# Binding the helical face of ExiS

A tryptophan stands out from a helix in the middle of this site on ExiS, a Metamycoplasma protein, and both helices of a 74-residue minibinder start out packed against it. A tyrosine, an isoleucine and a phenylalanine extend the hydrophobic patch, and lysines and arginines line much of its rim.

Target sequence: MPTWKELKINIKSLLHKNNPKTFKIWKSKFQDIFLSRLKHWMKKENIDFKLISKYYEVLFYWSFINYRREMQLKEFLKSKGFLVSFSNLKLDAIFKVDLIAIKENQKLYVQLKNRFVNFSISDRKKLIHFANIRNSIPLLVTKQKNTYSFWNLISEEEFNF

Starting binder: MSTDLSLSDFSPEEAELIKSLAEATSAAVNVLRDAFFDNFDDLDGDAEDFLEDAVKKLIAVRNFLQDVVNNGEQ

Backbone model:
Amino acid sequence: MPTWKELKINIKSLLHKNNPKTFKIWKSKFQDIFLSRLKHWMKKENIDFKLISKYYEVLFYWSFINYRREMQLKEFLKSKGFLVSFSNLKLDAIFKVDLIAIKENQKLYVQLKNRFVNFSISDRKKLIHFANIRNSIPLLVTKQKNTYSFWNLISEEEFNF
Amino acid sequence: MSTDLSLSDFSPEEAELIKSLAEATSAAVNVLRDAFFDNFDDLDGDAEDFLEDAVKKLIAVRNFLQDVVNNGEQ
């Protein structure tokens, strides 16, 4: 998979900057520019254009869903009185931080997965290490049915608000 | 998932079936995927999890069939 740098377009940054409310809006504004950059990269790398849907779906479609999931969780945490920010590319890539939430003296470093088992032991250790050095709480959050489960990776118990 | 299989690994009848399945599967992906993405915010957590898994599995099948077809064109 290409990086945002190799594509010369950062989809994650565009999602955060523009905050599109629907996939239809997202597609109408950015699909043509993204496909142009993807085709250019595929030509440069000698990748068969018949493979374009494989790259397009991962980089453009699923990025929108991931953004919507993180935004939903952000709004939920804000409703609980937290100041919430999205992580940056470096914190996400190295320490597996999706969201940062702060309330009074409490700081949460949050990873969002649809299932607990989808967050590897290796990645859990990275998030735990980062939170430990920051004297903060590493949370693995999963969405099931109509609620979130907030799991404290250090204390190994449900986090309560 | 990639594969080394190509249309030339199959009988003419099997190759035509694979092409037909590739076209039908691609059309099904477009319908299910777009419906999921367009309605994502209205889904509860159980529906979201089930439909995401279904979309991903159907895309994987399309990619497999497309690889077989594409390999045969080389």

The tryptophan is the target's Trp62. The binder's first helix covers the patch with Phe36, Phe37 and Phe40, while its second lays Glu52, Val55 and Lys56 against the tryptophan. Acidic binder residues meet the basic rim, and the binder's Arg33 and Arg62 pair with the target's Glu57.

All structures here are predictions, and designs are ranked by a computational score, not by experiment. Each variant was made from the best design so far and is compared with it. In close-ups, the old side chain is gray, the new one orange and the target's residues blue.

## Charged pairs and loop contacts around the patch

Changing the binder's Arg33 to alanine and Gly45 to aspartate ranked far worse. Arg33 had packed on the target's Glu57 and Tyr61 and formed a salt bridge with the glutamate, while Gly45 shared a backbone hydrogen bond with the target's Lys145. The variant had no confident pose. Alanine cannot keep the bridge, and aspartate may crowd a close backbone approach, but the two effects cannot be separated.

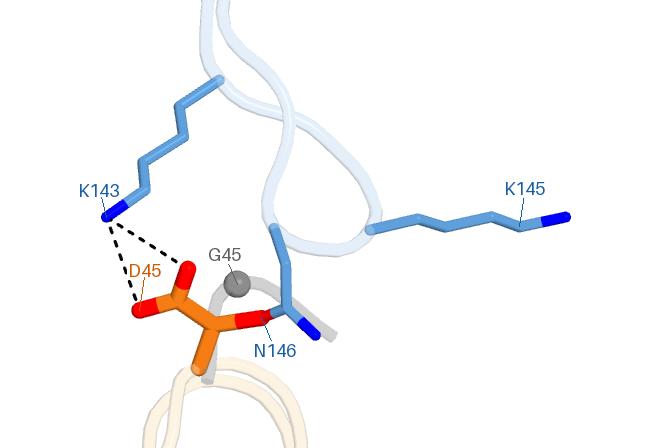
Binder Gly45 changed to aspartate, with target Lys143, Lys145 and Asn146. These views use one predicted model apiece and draw its polar contacts as dashes; some don't hold up in repeat predictions, and the text doesn't count them.

Replacing the binder's Asp38 with serine ranked far worse. The aspartate, on the first helix, only grazed the target's Phe23 and Lys24, yet the serine variant could not be placed with confidence. A negative charge may be useful near these target lysines, but such slight contacts do not explain the size of the drop.

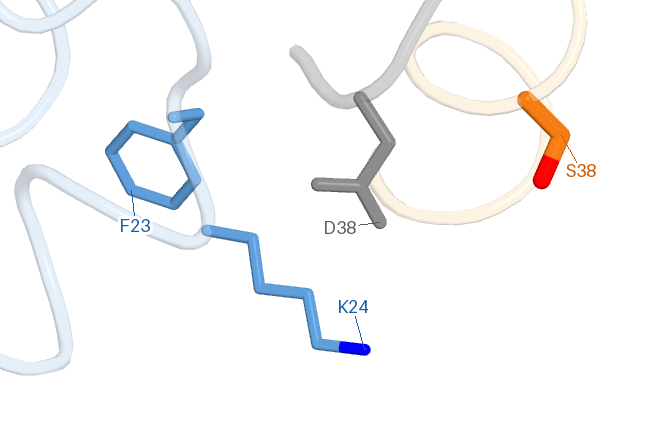
Binder Asp38 changed to serine, laid onto the earlier design's pose, with target Phe23 and Lys24.

Changing the binder's Ala22 to serine and Glu73 to aspartate ranked about the same. Position 22 had no steady contact with the target in either form. Near the end of the second helix, Asp73 kept the salt bridge that glutamate had made with the target's Lys50.

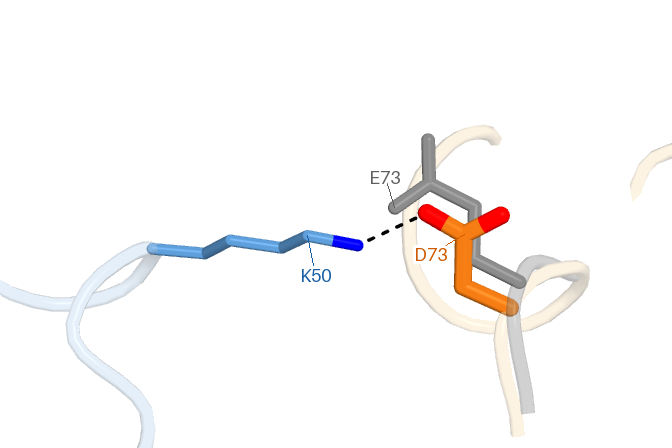
Binder Glu73 changed to aspartate, with target Lys50.

Shortening the binder's Glu48 to aspartate ranked worse. From early in the second helix, the glutamate had formed salt bridges with the target's Arg69 and Lys143, and no confident pose emerged with aspartate. The charge is unchanged, so the likely difficulty is reach: the carboxylate now sits one methylene closer to the binder's backbone.

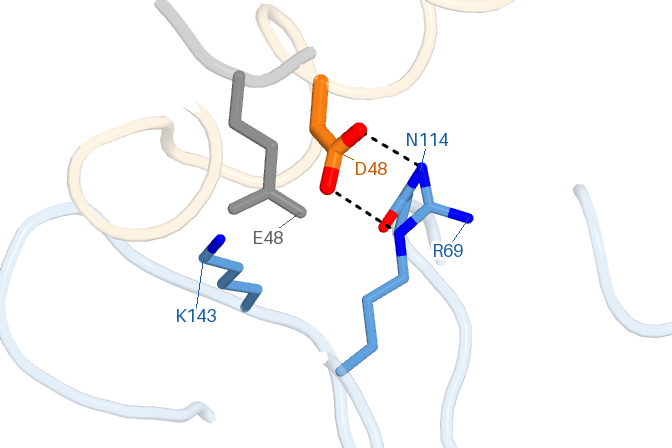
Binder Glu48 changed to aspartate, with target Arg69, Asn114 and Lys143.

## Along the target helix, from Lys50 to Ile65

Replacing the binder's Asp67 with serine ranked worse. Asp67 had tied the far part of the second helix to the target's Lys54 through a salt bridge. Serine is shorter and neutral, and the variant lacked a confident pose, which suggests that this charge pair helps position the helix.

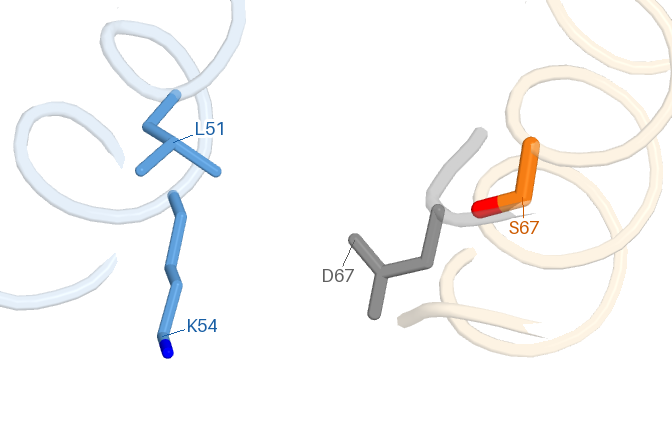
Binder Asp67 changed to serine, with target Leu51 and Lys54.

Changing the binder's Val29 to arginine and Arg62 to tyrosine ranked worse. Both had faced the target's Glu57, the valine barely touching it and the arginine forming a salt bridge. The variant had no reliable placement. An arginine on the first helix apparently did not make up for one removed from the second, although either edit could be responsible.

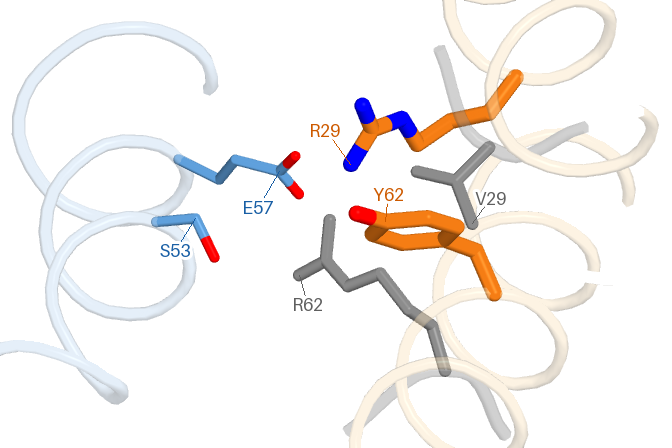
Binder Arg62 changed to tyrosine and Val29 to arginine, with target Ser53 and Glu57.

Shortening the binder's Glu73 to aspartate, this time alone, ranked about the same. Either acid paired with the target's Lys50. The same shortening was costly at position 48, but a residue near the chain's end, facing a flexible lysine, probably has more freedom to adjust.

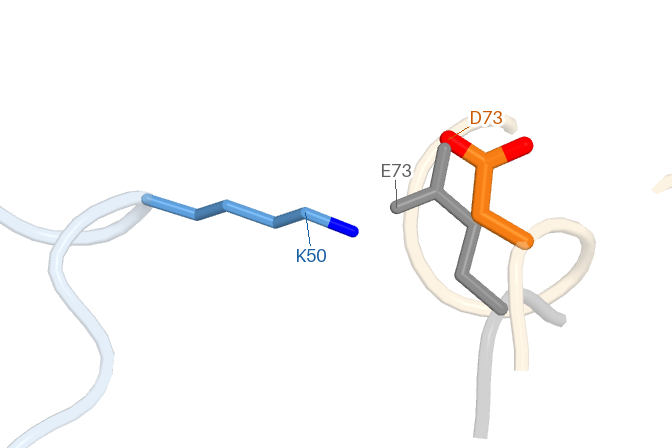
The single change of binder Glu73 to aspartate, with target Lys50.

Replacing the binder's Phe37 with glutamate ranked worse. The ring had rested on the target's Phe23, Tyr61, Trp62 and Ile65, in the heart of the hydrophobic patch, and the glutamate variant gave no confident pose. A carboxylate there would probably have to shed water with little compensation from these neighbors.

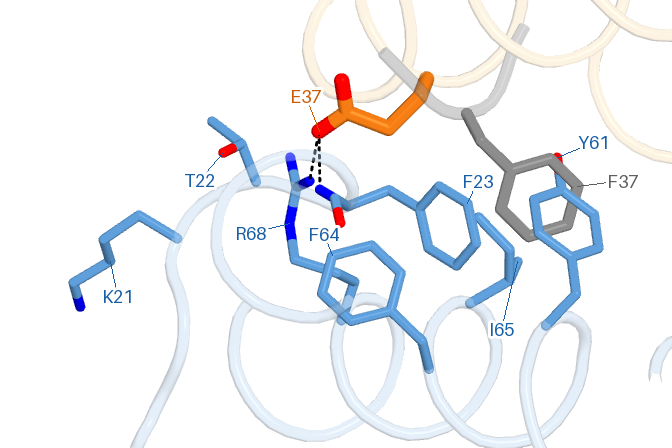
Binder Phe37 changed to glutamate, with target Lys21, Thr22, Phe23, Tyr61, Phe64, Ile65 and Arg68.

Changing the binder's Asn63 to tyrosine ranked worse. The asparagine had packed against the target's Lys54, which is also the partner of the binder's Asp67 one turn along. With tyrosine the pose was uncertain. A large ring may fit poorly between the helices or disturb that neighboring salt bridge.

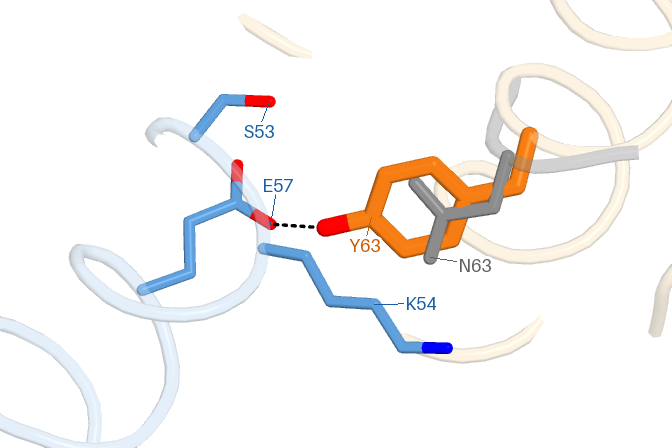
Binder Asn63 changed to tyrosine, with target Ser53, Lys54 and Glu57.

## The basic rim around the target's Arg69

Replacing the binder's Asp49 with glutamine ranked about the same. A salt bridge to the target's Arg115 gave way to packing on its Asn114. Elsewhere, hydrogen bonds appeared from the binder's Arg33 to the target's Tyr61 and from the backbone of the binder's Leu43 to the target's Lys143. The gains may have offset the loss, and position 49 does not seem to need a charge.

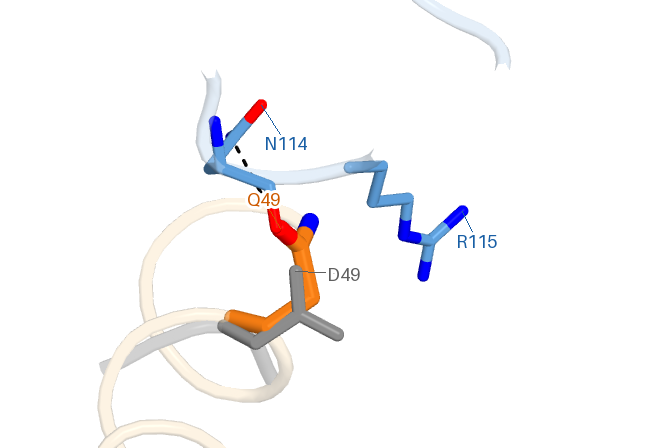
Binder Asp49 changed to glutamine, with target Asn114 and Arg115.

Replacing the binder's Glu48 with glutamine ranked better and became the running best. The salt bridges to the target's Arg69 and Lys143 disappeared, and glutamine only brushed Arg69 and Gln72. The binder's Asp49 switched from the target's Arg115 to Arg69, its Asp34 gained a hydrogen bond to the target's Tyr61, and its Asp38 paired with the target's Lys27. Hydrogen bonds from binder Asp41 to target Gln72 and from binder Gly45 to target Lys145 were lost.

Taken with the aspartate result, this suggests that length matters more than charge at position 48. Removing one acid from a cluster may let the others find better partners, though the mixed gains and losses do not settle the cause.

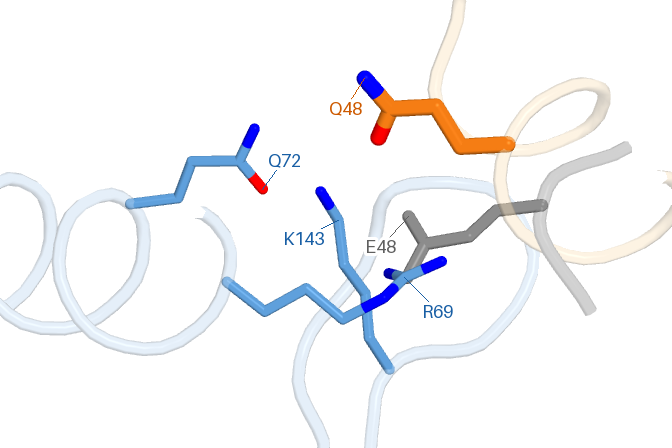
Binder Glu48 changed to glutamine, with target Arg69, Gln72 and Lys143.

## The surface around the target's Tyr61

Changing the binder's Asp34 to glutamate and Arg62 to valine ranked far worse. Asp34 had hydrogen-bonded to the target's Tyr61, and Arg62 had paired with the target's Glu57. No confident pose remained. Valine cannot form that salt bridge, and both variants lacking Arg62 fell in rank, but each carried a second edit that could share the blame.

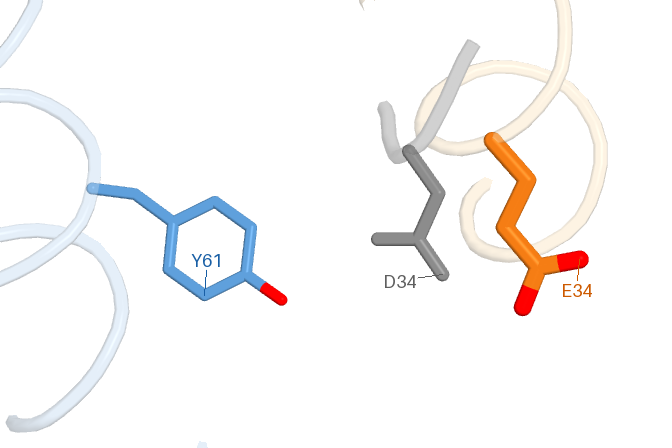
Binder Asp34 changed to glutamate, laid onto the earlier design's pose, with target Tyr61.

Replacing the binder's Phe37 with leucine ranked worse. Leucine still packed on the target's Phe23, Tyr61 and Ile65 but no longer reached Trp62. The binder's Asp34 also lost its hydrogen bond to Tyr61, and its Asp38 lost contact with the target's Lys24 and Lys27. Leucine seems to occupy the space without matching the ring's fit or offering anything in return.

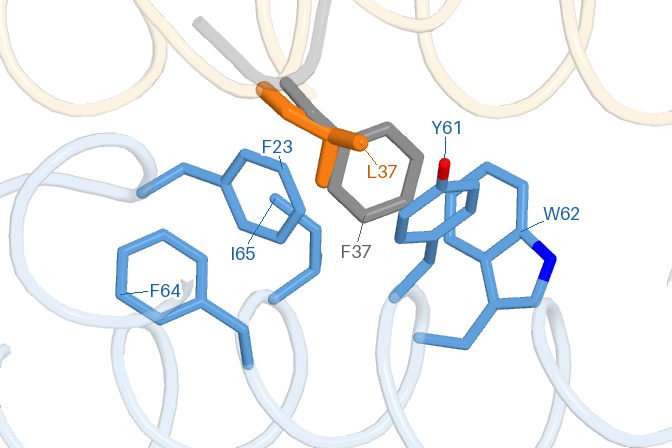
Binder Phe37 changed to leucine, with target Phe23, Tyr61, Trp62, Phe64 and Ile65.

Changing the binder's Arg33 to tryptophan ranked far worse. Arginine had supplied both a flexible chain to pack on the target's Glu57 and Tyr61 and a positive tip for the glutamate. The tryptophan variant could not be placed confidently. A rigid, neutral indole gives up the salt bridge and may also be too broad for the space.

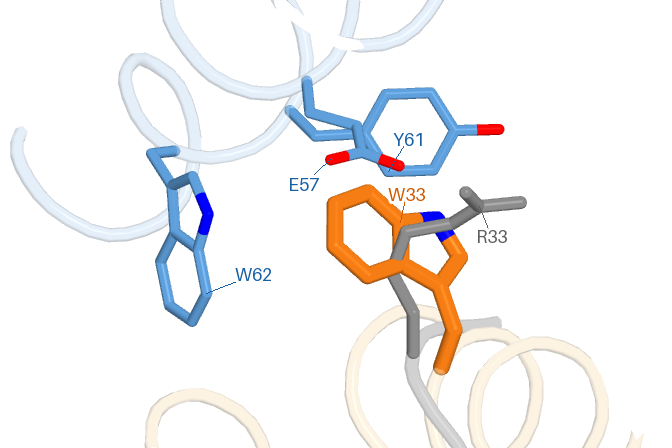
Binder Arg33 changed to tryptophan, with target Glu57, Tyr61 and Trp62.

## The target's Glu57 and the loops across the site

Changing the binder's Arg33 to lysine and Asp49 to asparagine ranked better and became the running best. Lysine kept the packing on the target's Glu57 and Tyr61, along with the salt bridge. Asn49 replaced the salt bridge to the target's Arg69 with a hydrogen bond, packed on its Asn114, and bonded to the target backbone at Asn114 and Lys143. An amide can donate hydrogen bonds as well as accept them, which may suit this corner.

The binder's Gly45 also regained its backbone bond with the target's Lys145, and binder Asp44 packed on that lysine, while binder Asp38 lost the target's Lys24 and Lys27. This comparison alone credits neither edit.

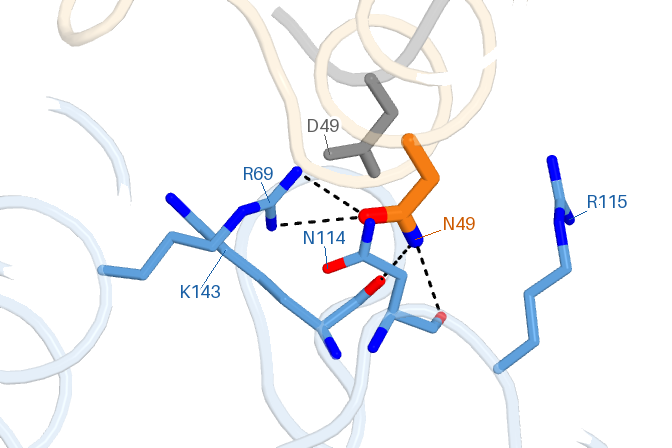
Binder Asp49 changed to asparagine, with target Arg69, Asn114, Arg115 and Lys143.

Returning the binder's Lys33 to arginine ranked worse. Arginine still paired with the target's Glu57 and packed on Tyr61, though it no longer packed on the glutamate, and the binder's Asp46 gained a hydrogen bond to the backbone of the target's Lys145. This isolates a preference for lysine when Asn49 is present. The small contact differences do not clearly explain it.

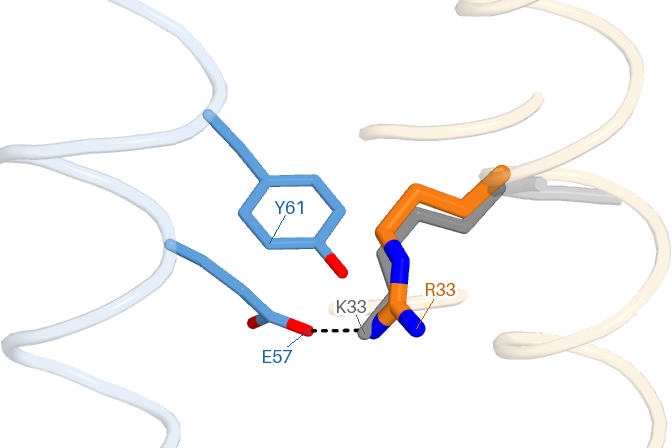
Binder Lys33 changed to arginine, with target Glu57 and Tyr61.

Replacing the binder's Gly45 with tyrosine ranked worse. The ring packed on the target's Lys143, but the backbone bond to Lys145 was lost, as were contacts from the binder's Asp41, Asp44 and Gln48 to the target's Gln72, Lys145 and Arg69, respectively. Binder Asp38 and Asp46 picked up contacts with target Lys24 and Lys145, apparently too little to compensate. Glycine probably lets the start of the second helix sit close to this loop.

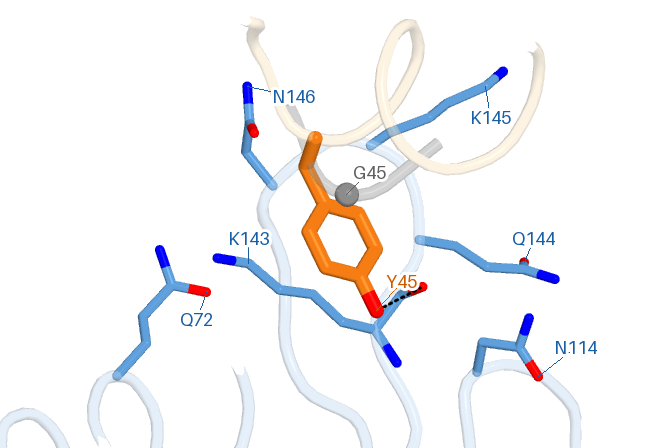
Binder Gly45 changed to tyrosine, with target Gln72, Asn114, Lys143, Gln144, Lys145 and Asn146.

## The hydrophobic patch around the target's Trp62

Changing the binder's Phe50 to arginine and Ile59 to alanine ranked worse. Phe50 had barely touched the target's Arg115, and Ile59 had grazed its Glu57 and Trp62. Neither replacement made steady contact. Alanine may leave a gap beside the tryptophan, or arginine may be repelled by the basic rim, but these faint contacts cannot identify the cause.

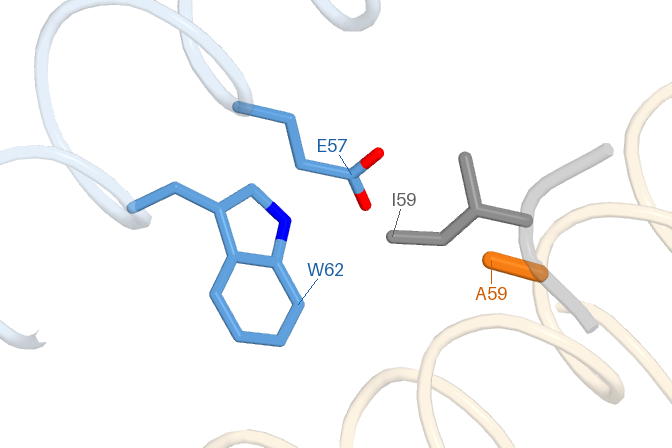
Binder Ile59 changed to alanine, with target Glu57 and Trp62.

Replacing the binder's Phe37 with glycine ranked far better. The ring's packing on the target's Phe23, Tyr61, Trp62 and Ile65 gave way to a backbone-to-backbone hydrogen bond with Phe23. Nearby, the binder's Lys33 gained a backbone hydrogen bond to the target's Tyr61, its Asp34 paired with the target's Lys27, and its Asp38 bonded to the target backbone at Lys24. Binder Phe36 left the target's Trp62, and binder Asp41 lost a hydrogen bond to the target's Gln72.

Removing the side chain plausibly lets the first helix settle closer to the target's Phe23. Glutamate and leucine, tried in earlier designs, would have given up the ring's fit while still obstructing that approach.

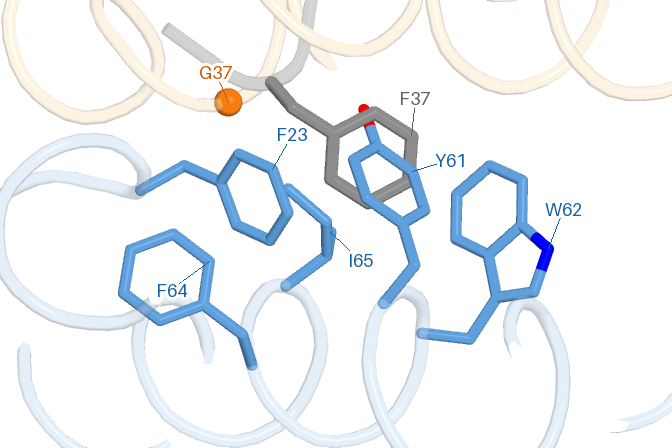
Binder Phe37 changed to glycine, with target Phe23, Tyr61, Trp62, Phe64 and Ile65.

## The whole interface

The Gly37 variant is the overall best, ranking far better than the start with a confidently predicted interface. It differs from the starting binder at Lys33, Gly37, Gln48 and Asn49.

Final binder: MSTDLSLSDFSPEEAELIKSLAEATSAAVNVLKDAFGDNFDDLDGDAQNFLEDAVKKLIAVRNFLQDVVNNGEQ

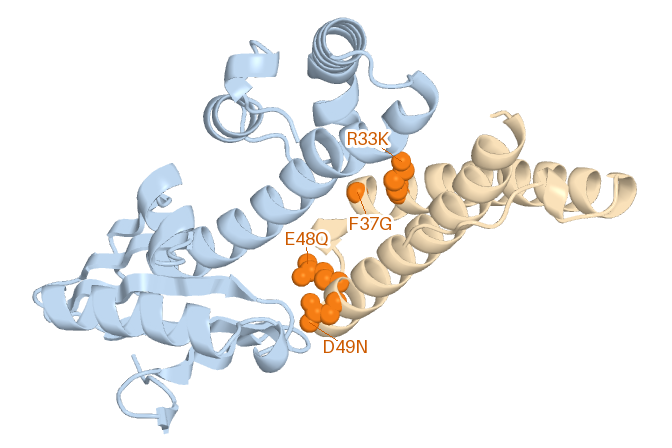
The whole final complex, with the target pale blue, the binder pale orange and the side chains that differ from the start as orange spheres.

The predictions favor a binder that covers the hydrophobic patch while bringing its backbone close at the edges. Binder Glu52, Val55, Lys56 and Ile59 pack on the target's Trp62, and binder Phe36 and Phe40 cover the target's Ile65, although none of these was varied alone. Glycine is favored at binder positions 37 and 45, where the backbone bonds to the target's Phe23 and Lys145.

Opposite the target's Glu57, the predictions favor a flexible positive side chain at binder position 33, preferably lysine, and probably arginine at 62. Aspartates at 38 and 67 are worth keeping, and either acid serves at 73. The basic rim does not need an acid at every position: binder Asp41, Glu52 and Asp53 pair with target Arg68, Arg69 and Arg115, but the best design carries neutral amides at 48 and 49. The changes to avoid are large aromatic rings at binder positions 33, 45 and 63, a shortened acid at 48, and leucine or glutamate at 37.